# Designing a minibinder against nitrogen regulatory protein P-II

The target is P-II, a bacterial signalling protein that helps regulate nitrogen metabolism. The site consists of its beta strands and nearby helices and loops, and the binder is a 91-residue miniprotein with two strands and three helices.

Target sequence: MKKLEIIIKPEKLEDLKMILDECKANGIMITNIMGYGNQKGYKQVYRGAEYNVNLLPKVKVETVVDNPIAETIVTKVVNEINTGNYGDGKIFIYDLEDAVRIRTGERGTEAL

Starting binder sequence: GAYIEGPPTYLYNDEDLSEEEKKERRKRFKKFLKESQKLVDKYNKKLAKAKSDEEVRKLLEEFNEEYAKILEKYYGPEAAEIWLEQYRKNQ

The two are predicted to dock like this:
């Protein structure tokens, strides 16, 4: 089993949801993230430099899937959500030893 | 670069929801993103014109108070409170 932690631009969430639906990924958790960039200028050695703080909204999507499904999702995200620009996002891939549904005690993929 | 990651919020995560409930949650989240992006765009324009660290701090405080109101509108007072607590901890 893999846990995928997918961090993307908010405007790409709809595209990501379509990929996850196609792959029949269950148990999707979505979290809003706000980045606060403070970039002091390196090009602002000129007079009149301004403060360069930007609000950088992101969305974190978490899902747990079987290994073949994880590979399919990663491939589709890279091919379909990638704009080629810096800041397109990241996927963190965690190997999960096990999962347990608290209500039933079910384990592994049965708990998903 | 140097930046502060904002606090997380939980929107929904339950496969036991009906298809109608899932559709309603998707629609609500889409409206939330649209409204919050307008606020982000507004404050990024203001931040680009800021001339001091104090002005930046005031703008970020205003933004997070307004952002929390949007969270409250769509996700209730607890979501707004969590956001503001996380923001204040990162001060």
């Amino acid at each position: 089993m893999k846990k995928l932690e997918i961090i993307i631009k908010p405007e790409k969430l709809e595209d990501l949801k379509m990929i996850l639906d196609e792959c029949k990924a269950n148990g999707i958790m979505i979290t809003n993230i706000m980045g606060y960039g403070n970039q002091k200028g390196y090009k602002q050695v000129y007079r009149g430099a301004e403060y360069n703080v930007n609000l950088l909204p992101k969305v974190k999507v978490e899902t747990v899937v079987d290994n073949p499904i994880a590979e399919t999702i990663v491939t589709k995200v890279v091919n379909e959500i990638n704009t080629g620009n810096y800041g397109d996002g990241k996927i963190f891939i965690y190997d999960l030893e096990d999962a347990v549904r608290i209500r039933t005690g079910e384990r592994g993929t049965e708990a998903l | 670069g140097a930046y502060i990651e904002g606090p997380p919020t939980y929107l929904y995560n339950d496969e036991d929801l009906s298809e109608e409930e899932k559709k309603e949650r998707r629609k609500r989240f889409k409206k939330f993103l649209k409204e919050s992006q307008k606020l982000v765009d507004k404050y990024n324009k203001k931040l680009a014109k800021a001339k001091s660290d104090e002005e930046v701090r005031k703008l970020l405080e205003e933004f997070n108070e307004e952002y929390a109101k949007i969270l409250e509108k769509y996700y209730g007072p607890e979501a707004a409170e969590i956001w503001l607590e996380q923001y204040r901890k990162n001060q």

Initially, the binder's strands and their connecting loop lie along target T31 to Y36, while its helices cover target residues including M34, L55 and P57. Every structure and outcome here comes from computational prediction, with nothing measured in an experiment.

## The helices and the strands beside them

Q: True or false: A48L/Y87F strengthens the starting design's binding to the target.

A: False; predicted binding is essentially unchanged. Position 48, in binder helix 1, makes no lasting target contact as alanine or leucine. Position 87, in helix 3, only grazes target Y36 with or without its hydroxyl. The starting design remains the best design so far.

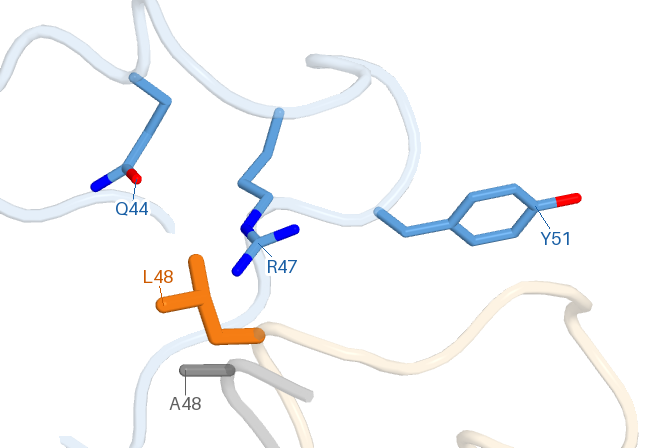
Binder mutation A48L with target Q44, R47 and Y51, showing the old side chain in gray, the new one in orange and target residues in blue. Each close-up shows one of several predicted models, with close polar atoms joined by dashes; some don't hold up in repeat predictions, and the text doesn't count them.

Q: Before I put Y10L/Q37L/Y87F on the order sheet, does it hurt binding?

A: No, it is predicted to be essentially neutral. In binder strand 2, L10 rests against target I30 and forms a backbone hydrogen bond with it, where Y10 only brushes the surface. In helix 1, L37 settles against target P10 and P57, while binder F87 has no steady contact. These added contacts bring no net benefit, and the mutations are dropped.

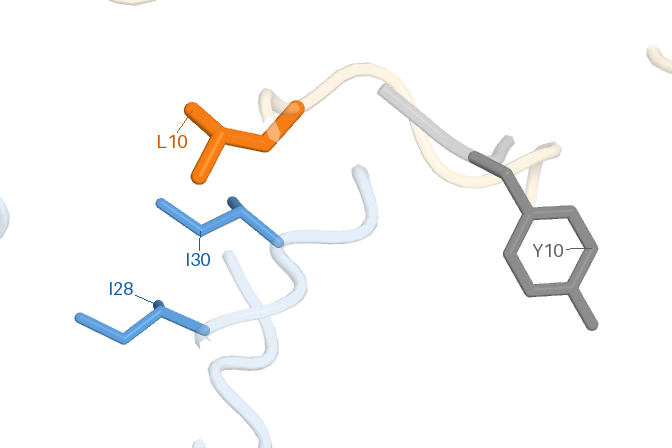
Y10L with target I28 and I30, the old binder overlaid on the new pose.

Q: True or false: compared with the best design so far, E5R/D53G changes binding very little.

A: True, according to the prediction. In binder strand 1, E5 lies against target I33, whereas R5 puts a positive charge near the positive target K60. In helix 2, G53 gives up a faint contact with target Y51. Binder Y3 gains packing against target G35, which may offset these costs. Neither mutation is kept.

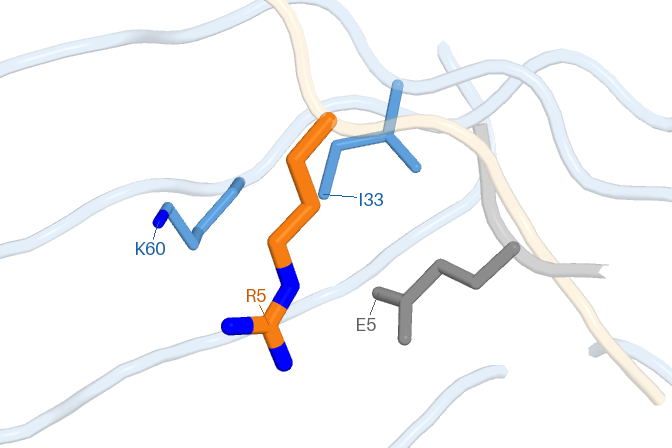
E5R with target I33 and K60, the old binder overlaid on the new pose.

Q: Is L11Y/N13F/L33S an improvement over the best design so far?

A: No, its predicted binding is on par. Binder Y11, in strand 2, and F13, in the following loop, both bring rings against target M29, which the old residues do not engage. In helix 1, the small S33 loses most of leucine's contact with target P10. Gains and losses may cancel, and the starting design stays.

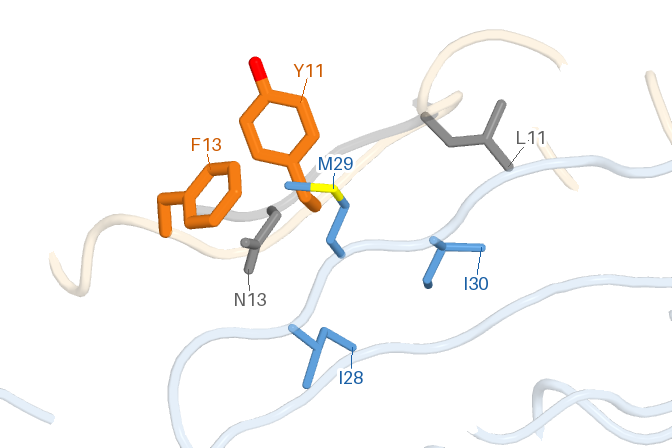
L11Y/N13F with target I28, M29 and I30, the old binder overlaid on the new pose.

Q: Would Y12E/L47H/Y67F/W83Q likely compromise the binder's hold?

A: Yes, the predicted hold is far weaker, and the design is set aside. The binder cannot be placed reliably, so only the old contacts offer clues. Binder Y12 skims target K17 and I28 to I30. From the helices, binder L47 covers target L55, and binder Y67 and W83 cover target M34. Putting polar side chains at several of these positions plausibly strips away hydrophobic packing, but no single mutation can be blamed.

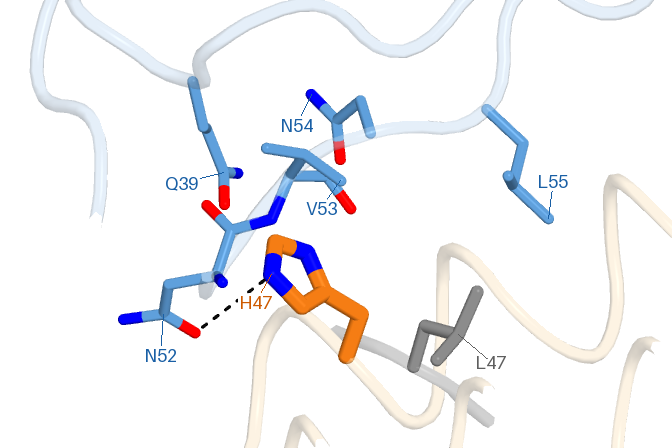
L47H with target Q39, N52, V53, N54 and L55.

## Along the target strand from I28 to Y36

Q: True or false: I4V/L11Y strengthens binding to the target.

A: True, predicted binding improves. In binder strand 1, V4 keeps isoleucine's contact with target Y36 and adds a backbone hydrogen bond to target M34. In strand 2, Y11 reaches target M29, whose flexible, nonpolar side chain suits an aromatic partner. Binder Y10 also gains a hydrogen bond to target K17. Better strand pairing may explain the gain, though neither mutation is tested alone. Both are carried forward.

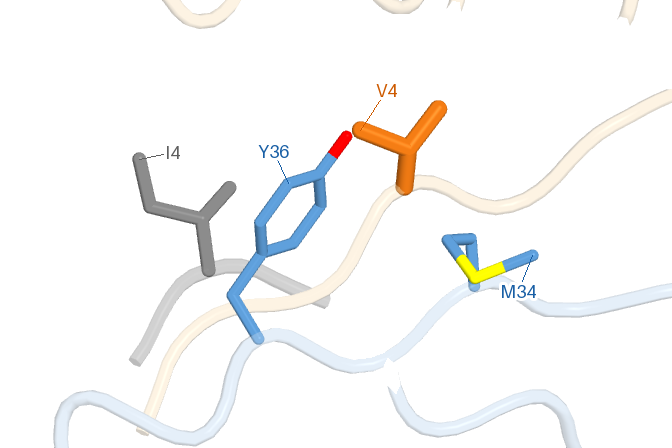
I4V with target M34 and Y36, the old binder overlaid on the new pose.

Q: Before I order Y3I/T9L/N64F, tell me: does it hurt binding?

A: No, it is predicted to help. In binder helix 2, N64 hydrogen-bonds to target Y36, whereas F64 lies against both M34 and Y36, a surface well suited to a hydrophobic ring. In strand 2, L9 trades threonine's hydrogen bond to target N32 for packing and keeps its backbone bond to target I30. In strand 1, I3 touches target I33 more lightly than Y3 does.

Elsewhere, binder A2 gains contact with target Y36, and binder Y67 hydrogen-bonds to target N32. The new packing plausibly outweighs the lost polar contacts, and all three mutations join the best design so far.

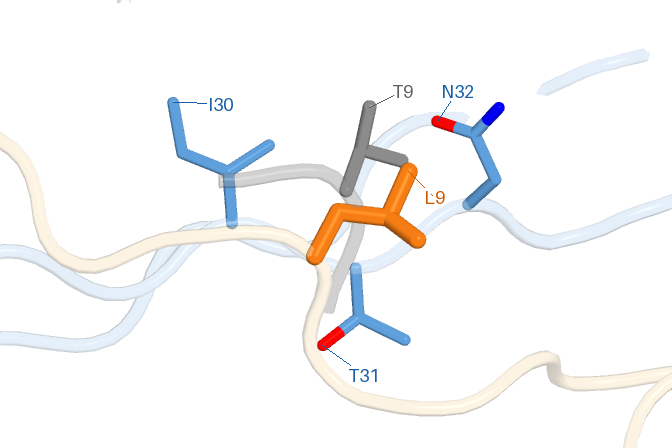
T9L with target I30, T31 and N32.

Q: True or false: compared with the best design so far, G6S/Y75F changes binding very little.

A: True; computed binding is about the same. In the loop between the binder's strands, S6 keeps glycine's backbone pairing with target N32 and adds a side-chain hydrogen bond to that residue's backbone. Position 75, in helix 2, has no steady target contact either way. The extra bond brings no evident gain, so this pair is not adopted.

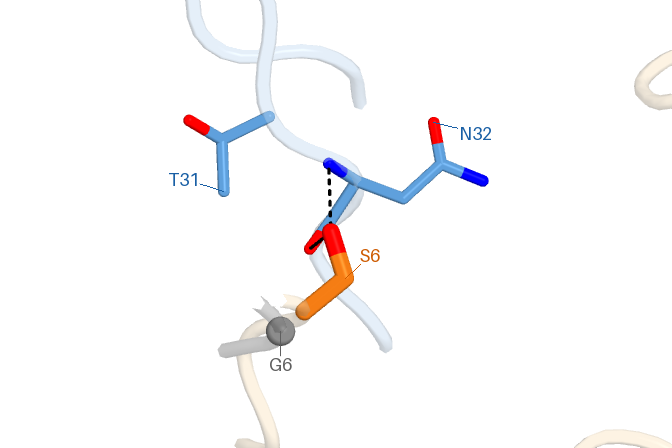
G6S with target T31 and N32.

Q: Is G6S/R25Q/K27E/F29Y an improvement over the best design so far?

A: Yes, it is a predicted improvement. In binder helix 1, Y29 preserves phenylalanine's packing against target L13 and I30 while also touching and hydrogen-bonding to target N32. Tyrosine suits this boundary between nonpolar and polar surface. Binder S6 again bonds to the N32 backbone, while binder Y67 loses its bond to that target residue.

Binder positions 25 and 27 make no steady target contact before or after, and G6S appears in the preceding neutral design. F29Y is therefore a plausible contributor, although it is not isolated. All four mutations are carried forward.

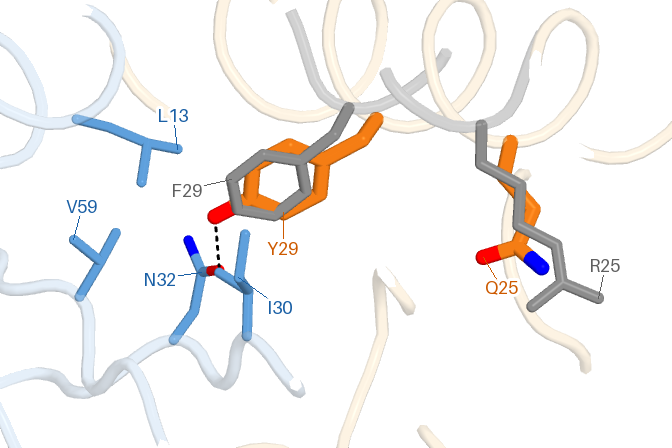
F29Y and R25Q with target L13, I30, N32 and V59.

## Around target K17, D21 and Y36

Q: Would Y12F/Y29L/L33F/F63L likely compromise the binder's hold?

A: Yes, the modelled hold weakens greatly. Binder Y12 now lies against target K17, D21 and I28 and hydrogen-bonds to D21. Without the hydroxyl, F12 keeps backbone pairing and the I28 contact but loses the target helix. Binder L29 gives up target L13 and N32, and L63, in helix 2, gives up target M34. New packing by binder F33 against target L13, N32 and V59 apparently cannot compensate. The design is dropped.

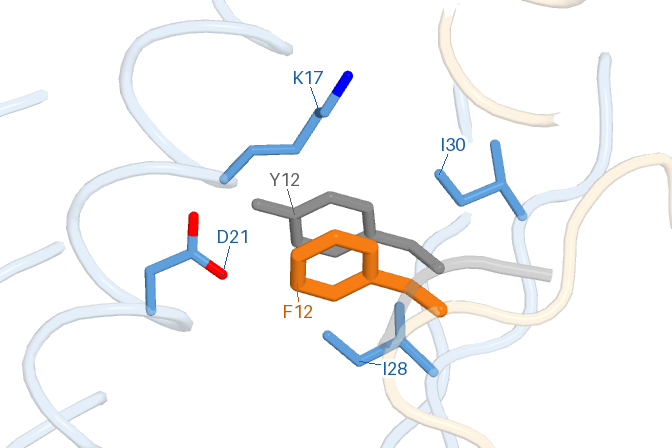
Y12F with target K17, D21, I28 and I30.

Q: True or false: A2V/A48G/K51H strengthens binding to the target.

A: False; expected binding hardly moves. In binder strand 1, V2 has the same backbone pairing and packing with target Y36 as alanine. Binder position 48 still lacks a steady partner, and loop position 51 only grazes target Y51 as either residue. Binder E15 gains a salt bridge to target R103, while binder N90 loses its hydrogen bond to target Y36. Nothing is carried forward.

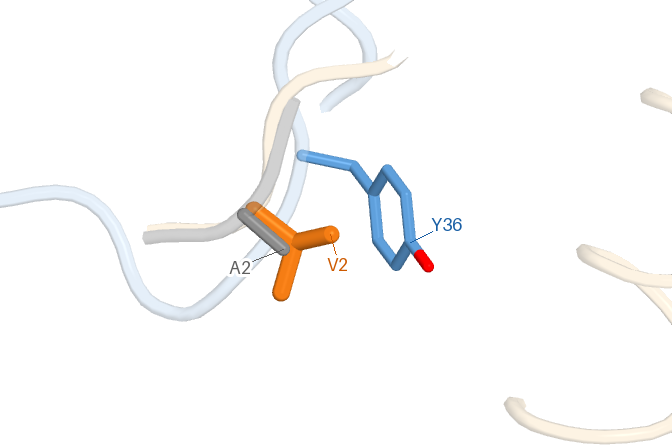
A2V with target Y36.

Q: Before Y11V/Y12E/N44A/F63W goes on the order sheet, does it hurt binding?

A: Yes, predicted binding suffers badly. Binder V11 scarcely reaches target M29, which tyrosine covers. Binder E12 retains the backbone bond to target I28 but loses tyrosine's side-chain contacts, and its charge may be unwelcome near target D21. In helix 1, A44 cannot reproduce asparagine's hydrogen bond to the target L55 backbone. Binder W63 still covers target M34 and L55, so the other mutations look more suspect. None is kept.

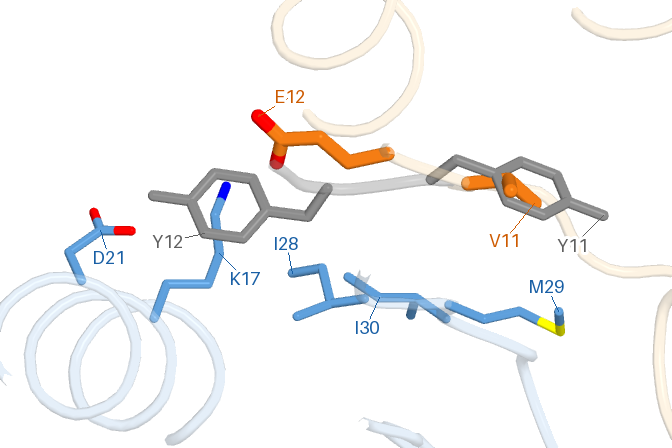
Y11V/Y12E with target K17, D21, I28, M29 and I30.

Q: True or false: compared with the best design so far, A2V/K51V/N90W changes binding very little.

A: True, as modelled. Binder V2 again matches alanine at target Y36, and V51, like lysine, only brushes target Y51. In helix 3, W90 loses asparagine's hydrogen bond to target Y36 and finds no replacement. A second neutral design without that bond suggests it is dispensable. The best design so far stands.

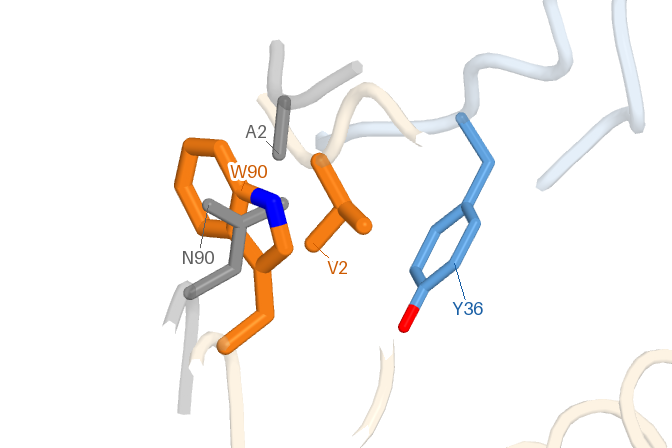
A2V and N90W with target Y36.

## The binder loop facing target N32

Q: Is V4M/S6E/Q37F/Y67Q an improvement over the best design so far?

A: No, it is a large step backward in predicted binding. Binder M4 keeps the backbone bond to target M34 and touches target Y36, while binder F37 adds packing against target P10 and P57. Binder E6 still pairs with target N32 but replaces serine's bond to its backbone with one to its side chain. Binder Q67 loses tyrosine's light contact with target N32 and M34. The contacts do not explain so large a drop, and the design is discarded.

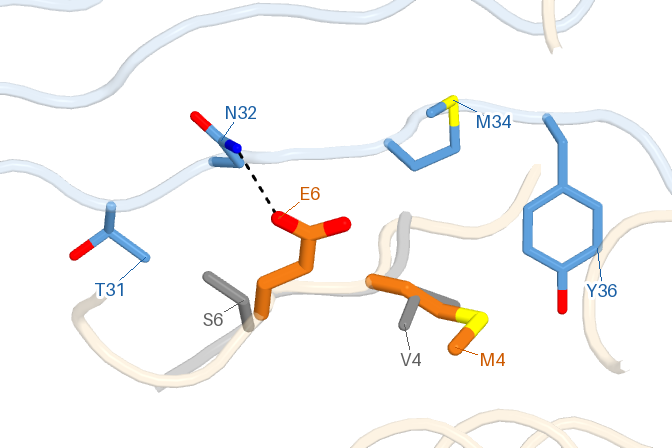
V4M/S6E with target T31, N32, M34 and Y36.

Q: Would S6P/K51L likely compromise the binder's hold?

A: Yes, the hold is predicted to be much weaker. Proline has no backbone NH to donate, and binder P6 touches target N32 without serine's hydrogen bonds. Binder Y29 also loses contact with target I30. Binder L51 gives up only a glancing contact with target Y51, and other substitutions there occur in neutral designs, so broken pairing at position 6 is the likelier cause. Neither mutation is kept.

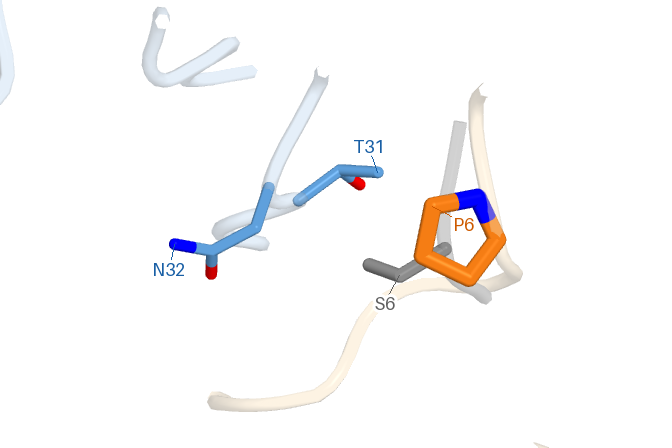
S6P with target T31 and N32.

Q: True or false: V4I/S6V/L9V/N13D strengthens binding to the target.

A: False; computed binding gets far weaker. Binder I4 and V6 keep their backbone pairing with target M34 and N32, though V6 lacks serine's hydroxyl. Binder V9 loses leucine's backbone bond to target I30. Binder D13 loses asparagine's hydrogen bonds to target D21, A25 and G27, perhaps because D21 repels it, and neighbouring Y12 loses its own bond to D21. Strand 2 appears to loosen, though the responsible mutation is uncertain. The design is dropped.

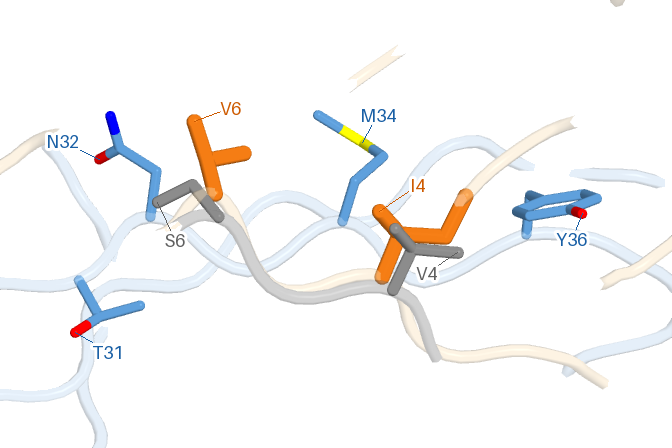
V4I/S6V with target T31, N32, M34 and Y36.

## The whole interface

The best design overall carries Y3I/I4V/G6S/T9L/L11Y/R25Q/K27E/F29Y/N64F. It is predicted to bind far better than the start, with a confidently modelled interface.

Final binder sequence: GAIVESPPLYYYNDEDLSEEEKKEQRERYKKFLKESQKLVDKYNKKLAKAKSDEEVRKLLEEFFEEYAKILEKYYGPEAAEIWLEQYRKNQ

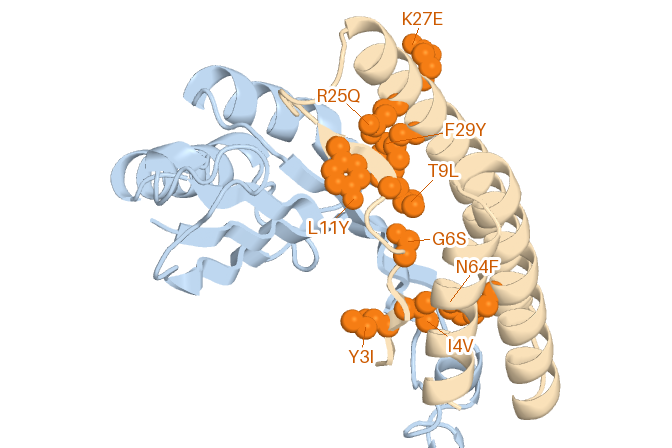
The final complex, with the target in pale blue, the binder in pale orange and side chains that differ from the start as orange spheres.

The predictions favor a binder whose backbone pairs along target G27 to Y36, here through binder positions 2, 4, 6, 9, 10, 12 and 13. Around that pairing, they favor an aromatic ring at binder position 11 over target M29, leucine at 9, and uncharged hydrogen-bonding residues, Y12 and N13, facing target D21. From the binder helices, they favor Y29 spanning target L13, I30 and N32, large hydrophobic residues at 63, 64 and 83 around target M34, and N44 and L47 against target L55.

Binder positions 2, 48, 51 and 90 appear more tolerant. Because the mutations come in groups, individual preferences remain inferences, but the predictions argue against proline at binder position 6, acidic residues at 12 or 13, and smaller or more polar replacements for the side chains covering target M29, M34 and L55.